# A nanobody against the sulfur carrier subunit of molybdopterin synthase

The starting design was a 125-residue nanobody that sat across a largely helical face of its target, the molybdopterin synthase sulfur carrier subunit from Diptera. All structures and binding outcomes described here were computed, and none was measured.

Target sequence: MNQSRSSVVRVNLLFFAKSRELVGTSTCPNFVLATSGGSLSGSGILDSICEQFPALMVLRNNVIIAHNEEYCEDLDALVDLEDGDEIAVIPPIAGG

Starting nanobody: EVQLVESGGGVVQPGGSLRLSCAASGFTDNNYDDYWYRQAAGIERELIAYISVGGIAEYVDSVKGRFTISRDNSENTMYLQMNSLRAEDTGLYYCARAPPYRLRPNPRAPPKMHWGQGTLVTVSS

Predicted structure:
Amino acid sequence: MNQSRSSVVRVNLLFFAKSRELVGTSTCPNFVLATSGGSLSGSGILDSICEQFPALMVLRNNVIIAHNEEYCEDLDALVDLEDGDEIAVIPPIAGG
Amino acid sequence: EVQLVESGGGVVQPGGSLRLSCAASGFTDNNYDDYWYRQAAGIERELIAYISVGGIAEYVDSVKGRFTISRDNSENTMYLQMNSLRAEDTGLYYCARAPPYRLRPNPRAPPKMHWGQGTLVTVSS
């Protein structure tokens, strides 16, 4: 029975390329996410990250996130989160 | 007490240019990330341009290539050069600043944003 009343999960954020430059760090360990029963949409994850790192909002509609090395293709879909999970914020490749 | 004051707004024709200024006072140093936001009537305030303490600038797609953010630390002023203005650029423009991540008193909380009062830009023929 995995009935946790905790709505908080701690994840490790990774920032690459332009995202790293905008946020000012390559990693943010133990980043707190408020979840609904351990889950949060990809858009909800990005919104929480942008609250902590407002500069990232300039890329908000262009970045991709990956959860444990799997791209979140549909940001409306729920992501099941566990403590220690990895969330990468991947900016677009400059495509000329 | 810290203060940001925007200036340079006005009425301009489509295709025209304006340069906004944001004068900072009362801050003990210039170790801040700086931001420009705009707010059109009936819409939430949106971030449009950013410049880091180190001078890295980035823009939302709708203004990229037309707007340039810059900063002159010797005059405690940041700027937004707006070229090729369009009717949809009409709105109230706010500057803001916050400490960079590494200098925040509580890095696990959202940064404290300092806001100006806004300057109005109207693009109309």

Residues are numbered sequentially along each chain, without an antibody scheme. The binder's Y35 in CDR1, Y50 in CDR2 and framework residues L47 and V60 covered a nonpolar patch formed by target L22, P54, A55, M57 and V58. Beside it, binder E58 formed a salt bridge with target K18, and binder D61 hydrogen-bonded to target N62. In CDR3, Y101 lay against target T25 and F53, while R104, P107 and A109 made hydrogen bonds to target Q52.

Each trial altered the best design so far, called the incumbent.

## CDR2 and the CDR3 rim

Trial 1 combined I56V and E58D, and predicted affinity rose. Valine, like isoleucine, only grazed target K18 and E21. The shorter aspartate gave up the salt bridge and the contact with target L22, resting instead against target K18 and V58. Elsewhere, binder R108 lost its hydrogen bond to the backbone of target P29. These contacts do not explain the gain. Both changes were carried forward.

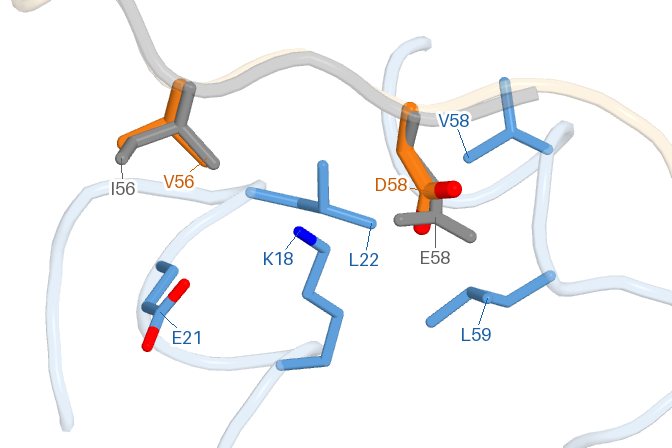
Binder changes E58D and I56V beside target K18, E21, L22 and V58, with old side chains gray, new ones orange and target residues blue. These views use one predicted model apiece and draw its polar contacts as dashes; some don't hold up in repeat predictions, and the text doesn't count them.

Trial 2 introduced Y59F, Y101V and R108D, which were predicted to weaken binding greatly. The variant could not be placed reliably on the target. Aspartate removed a positive charge near target R10, which might have helped, but valine probably could not replace the broad ring of Y101 against target T25 and F53. Y59 had only brushed target V58. The incumbent stayed.

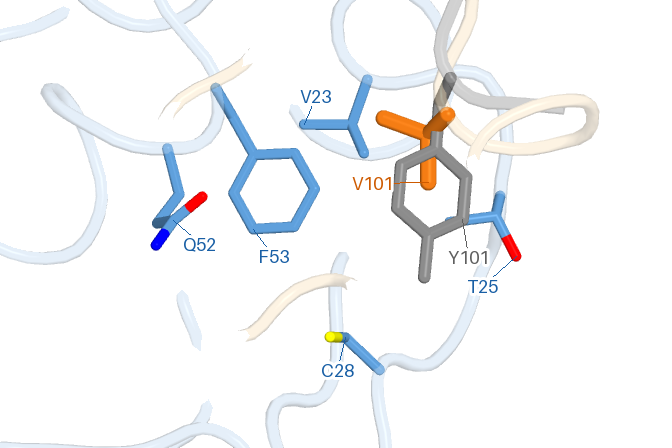
Binder change Y101V near target V23, T25 and F53.

Trial 3 tested V56L, P107F and R108G, and predicted affinity fell. No dependable pose emerged. V56 had been peripheral, whereas the backbone of P107 had hydrogen-bonded to target Q52. Replacing a rigid proline and putting a flexible glycine next to it may have loosened that stretch of CDR3.

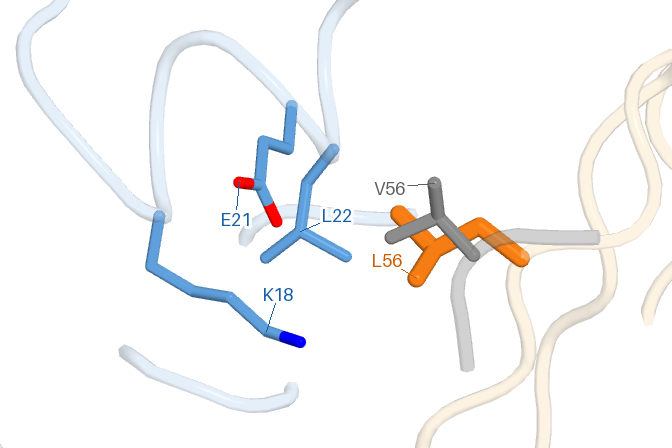
Binder change V56L beside target K18, E21 and L22.

Trial 4 paired D58Y with R108Y and was expected to reduce affinity sharply. The binding geometry became uncertain. D58 had offered a small, acidic side chain to target K18 and V58, and a bulky neutral ring may have fitted poorly there, though its effect cannot be separated from that of R108Y.

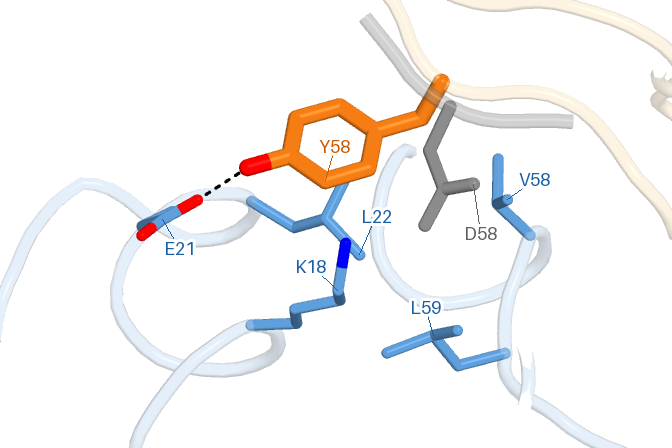
Binder change D58Y near target K18, L22 and V58.

## The patch around target P54 and A55

Trial 5 made Y35M and V56H, which were predicted to destabilize the complex severely. Y35 had rested on target P54 and A55, and the variant found no convincing placement. Aromatic rings pack well against proline, so a flexible methionine was plausibly a poor substitute. Histidine near target K18 and E21 may also have contributed.

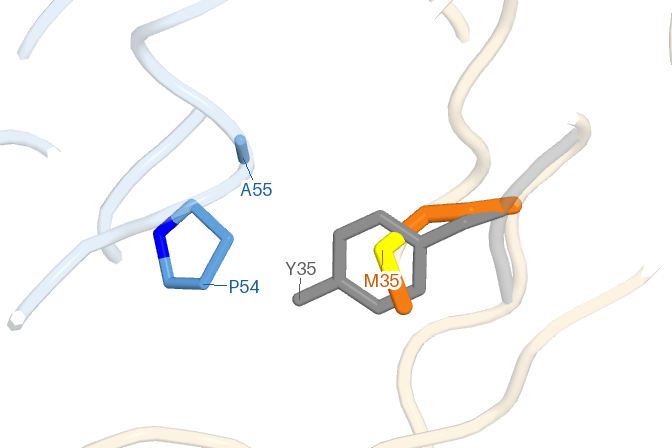
Binder change Y35M at target P54 and A55, with the variant laid onto the incumbent's pose.

Trial 6 brought in Y50E and P111N, and predicted affinity fell steeply. Y50 had covered target L22 and A55, and P111 had lain against target Q52 and P54. With no trustworthy pose, the cause can only be inferred: both changes put strongly polar groups where rings had met largely nonpolar surface, and such groups are costly to remove from water.

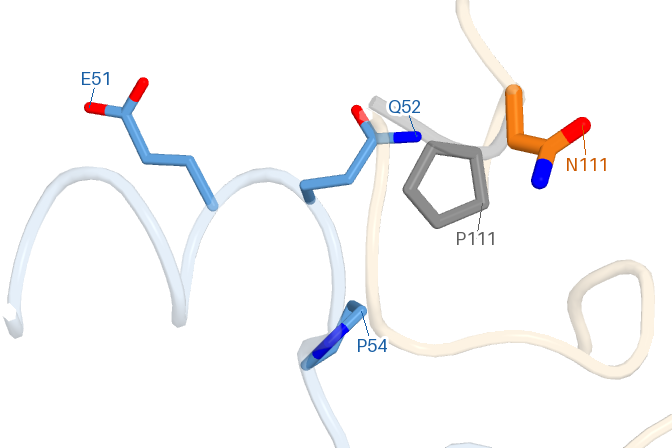
Binder change P111N near target E51, Q52 and P54, superimposed on the incumbent's pose.

## CDR3 along target G24, T25 and Q52

Trial 7 combined D58F, Y101R and P107L and was predicted to weaken binding greatly. Its new contacts could not be established. The changes affected packing at target K18 and V58, the ring against target T25 and F53, and the proline bonded to target Q52. Any of them could have been responsible.

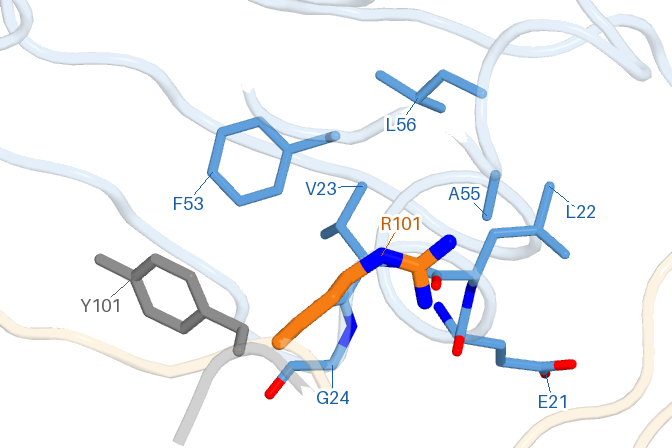
Binder change Y101R near target L22, V23, G24 and F53, overlaid on the incumbent's pose.

Trial 8 made P107A alone, and predicted affinity fell sharply. The nanobody no longer had a well-defined placement. Alanine can in principle make the same backbone hydrogen bond to target Q52, so the result suggests that proline mattered through shape, its ring holding the loop in position for that bond.

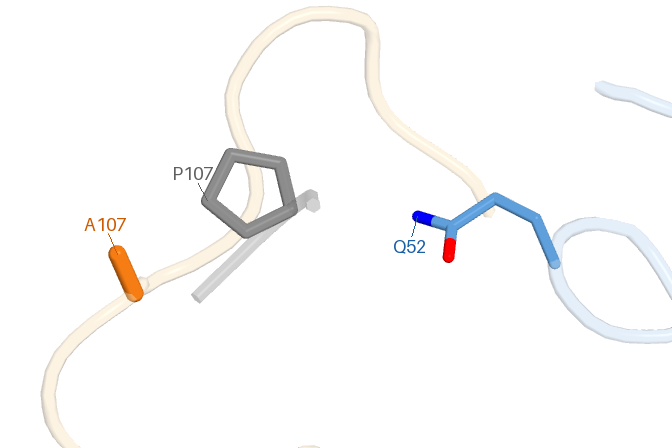
Binder change P107A beside target Q52, shown in the incumbent's pose.

Trial 9 joined Y59M to R102W and was expected to reduce affinity by a wide margin. R102 had hydrogen-bonded to the backbone of target G24, while Y59 had scarcely reached target V58. Tryptophan lacks arginine's flexible reach, making it a plausible cause, but there was no reliable pose to support this.

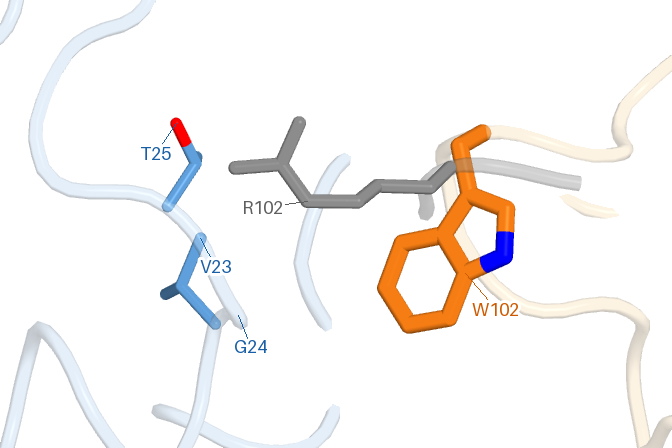
Binder change R102W beside target V23, G24 and T25.

## CDR2 over target L22

Trial 10 introduced Y50R, P107G and R108K, which were predicted to destabilize the complex greatly. No credible arrangement was found. Lysine preserved the charge at binder position 108, but arginine brought a charge to the site facing target L22 and A55, and glycine removed the proline's restraint. Either of the last two could account for the loss.

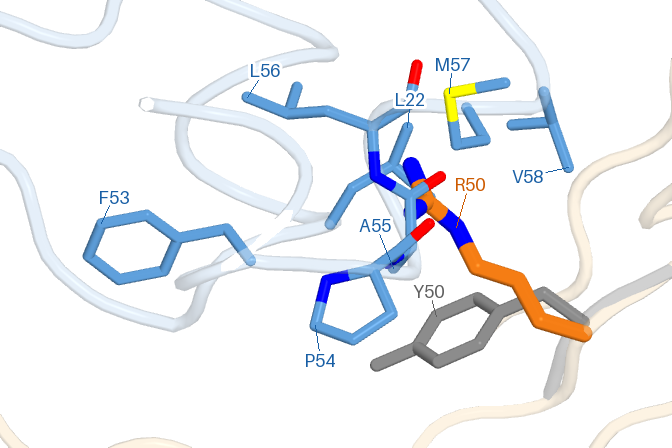
Binder change Y50R among target L22, P54, A55 and V58, laid onto the incumbent's pose.

Trial 11 made the single change Y50F, which was predicted to strengthen binding. Phenylalanine kept the packing against target L22 and A55 while giving up tyrosine's hydrogen bond to the L22 backbone. The ring therefore seemed to be the useful part. A hydroxyl at an interface must shed water, and its hydrogen bond may not have repaid that cost here. This variant became the incumbent.

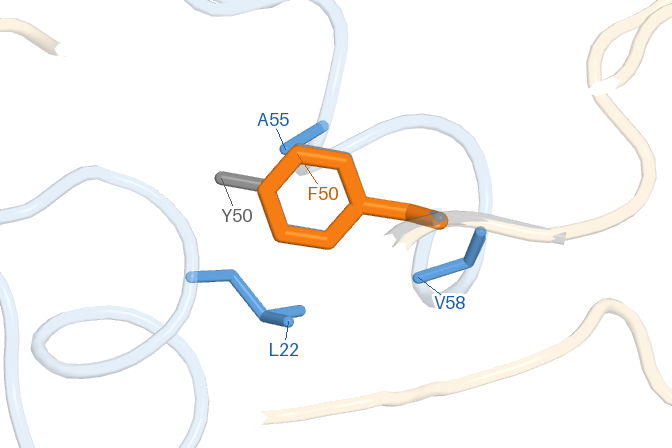
Binder change Y50F against target L22, A55 and V58.

Trial 12 tested F50P, V56E and P107S, and predicted affinity fell far below the incumbent's. The pose was unresolved, and each change had a possible cost. Proline removed the aromatic cover of target L22 and A55, glutamate put an acid near target E21, and serine relaxed the loop at target Q52.

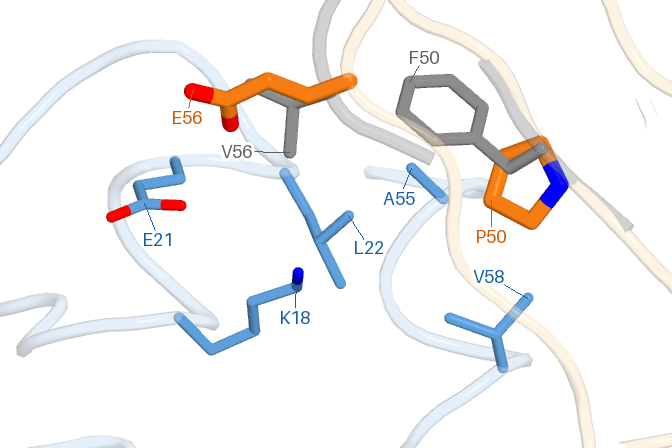
Binder changes F50P and V56E near target K18, E21, L22 and A55, superimposed on the incumbent's pose.

## Around target E51, Q52 and P54

Trial 13 made R104T alone and was predicted to weaken binding severely. Arginine had hydrogen-bonded to the backbone of target Q52, and without it the nanobody could not be positioned with confidence. The short, branched threonine probably could not span the same distance.

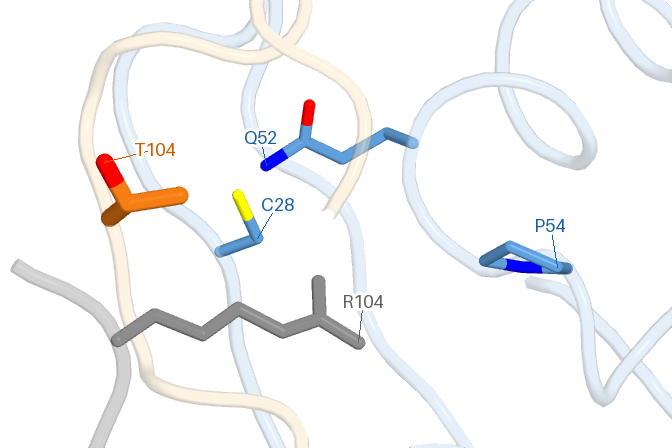
Binder change R104T near target C28, Q52 and P54, overlaid on the incumbent's pose.

Trial 14 introduced P110Y, which was expected to reduce affinity. In the incumbent, proline only skimmed target E51 and Q52, whereas tyrosine lay against both and hydrogen-bonded to E51. The added contacts do not explain the decline. Proline may have been worth more as a brace for the loop than tyrosine was as a contact.

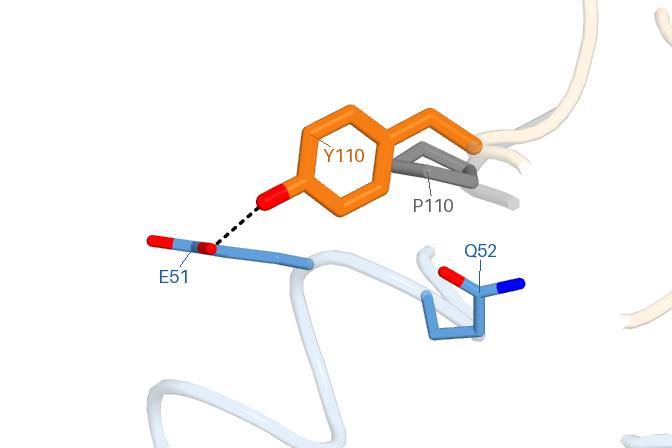
Binder change P110Y beside target E51 and Q52.

Trial 15 combined F50Y, A57T and A109L, and predicted affinity fell. Tyrosine regained its hydrogen bond to the backbone of target L22, and threonine kept alanine's backbone bond to target K18. The backbone of L109 bonded to target Q52, and binder P110 settled against target E51. Despite these additions, the incumbent stayed. The restored hydroxyl was the likeliest cause, since it reversed trial 11.

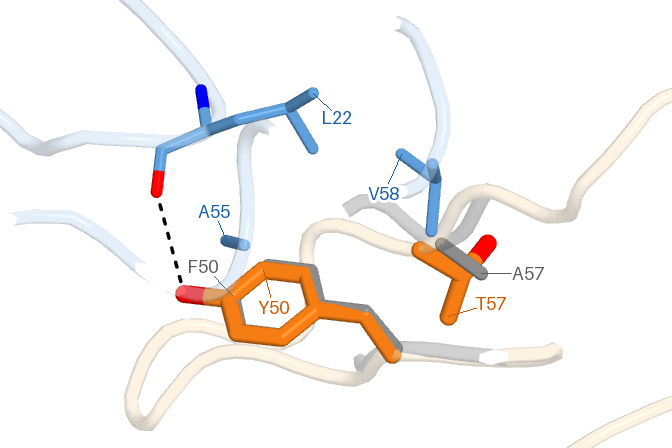
Binder changes F50Y and A57T with target L22, A55 and V58.

Trial 16 paired Y59W with R104H and was predicted to destabilize the complex greatly. The variant had no reliable pose. Histidine is shorter than arginine and mostly neutral, so it may have failed to hold the backbone of target Q52, as suggested for threonine. The larger ring near target V58 could also have interfered.

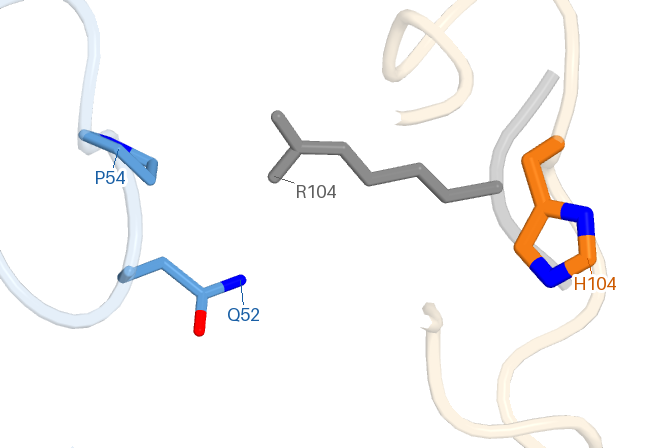
Binder change R104H near target Q52 and P54, shown in the incumbent's pose.

Trial 17 made Y35L alone, and predicted affinity fell steeply. With the ring gone from target P54 and A55, the placement became uncertain. Together with the methionine variant in trial 5, this suggested that nonpolar character was insufficient and that the site favored tyrosine's broad, flat face.

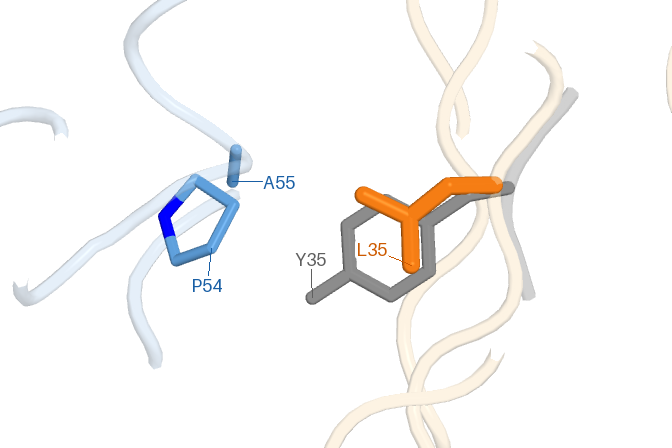
Binder change Y35L at target P54 and A55.

Trial 18 tested A109L by itself, and predicted affinity was essentially unchanged. Alanine had made only glancing contact with target Q52 in the incumbent, while leucine formed a backbone hydrogen bond to it. The larger side chain was tolerated without evident benefit and was not kept.

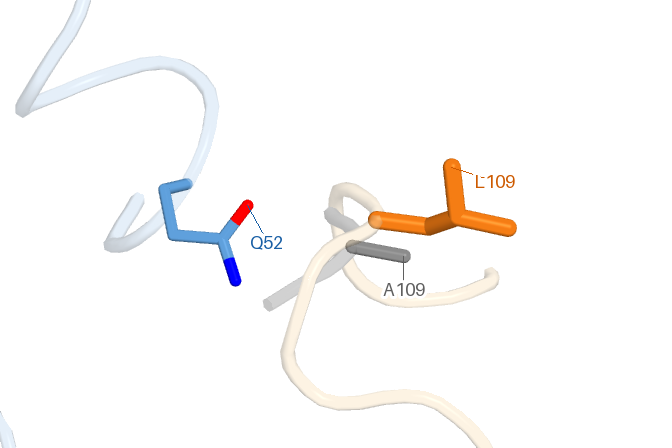
Binder change A109L beside target Q52.

## The edges at target K18 and N30

Trial 19 combined A57T, Y59F and R108F, which were expected to enhance affinity. T57 retained the backbone hydrogen bond to target K18, and F59, like tyrosine, only brushed target V58. R108 had rested on target N30 in the incumbent, whereas phenylalanine lightly touched target P29, N30 and Q52. The contacts offer no clear explanation, and no single change can take the credit. All three were kept.

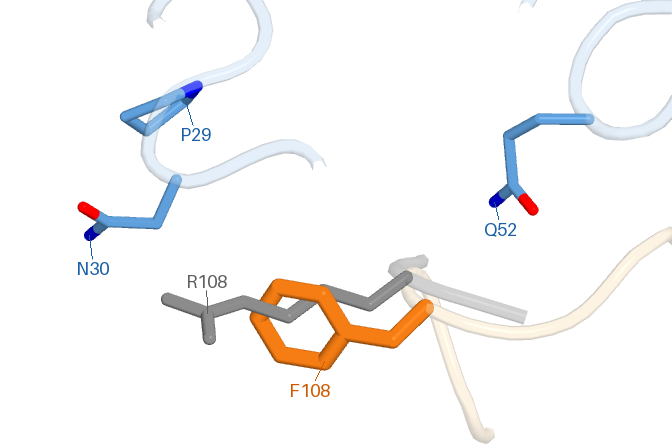
Binder change R108F near target P29, N30 and Q52.

## The whole interface

The design from trial 19 was the best overall, carrying Y50F, I56V, A57T, E58D, Y59F and R108F. Its predicted affinity was far above that of the starting design, although its modelled interface was only moderately certain.

Final nanobody: EVQLVESGGGVVQPGGSLRLSCAASGFTDNNYDDYWYRQAAGIERELIAFISVGGVTDFVDSVKGRFTISRDNSENTMYLQMNSLRAEDTGLYYCARAPPYRLRPNPFAPPKMHWGQGTLVTVSS

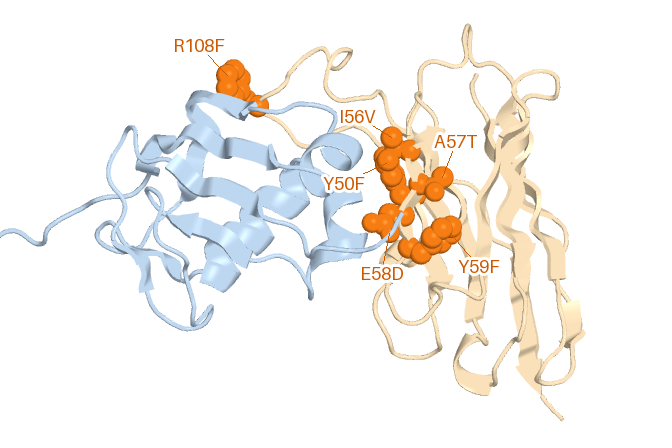
The final complex, with the target pale blue, the binder pale orange and side chains that differ from the start as orange spheres.

The predictions favored aromatic cover of the target's nonpolar patch: tyrosine at binder position 35 over target P54 and A55, and phenylalanine at 50 over target L22 and A55. Binder L47 and V60 completed that cover and D61 bonded to target N62, though none of these was varied. Near target K18 and E21, the favored design used compact residues, V56, T57 and D58, whose separate contributions remained unknown.

In CDR3, the predictions favored a loop shaped around target Q52, with a long arginine at 104 and prolines at 107 and 110. Binder Y101, R102 and P111 also appeared worth keeping, although they were replaced only alongside other changes. Positions 59 and 108 accepted phenylalanine, and 109 accepted leucine.

The predictions argued against aliphatic replacements for binder Y35, charges at position 50, shorter side chains at 104 and removal of the contacting CDR3 prolines. Added hydrogen bonds did not reliably raise predicted affinity, and on this target they appeared to matter less than well-placed rings and a restrained loop.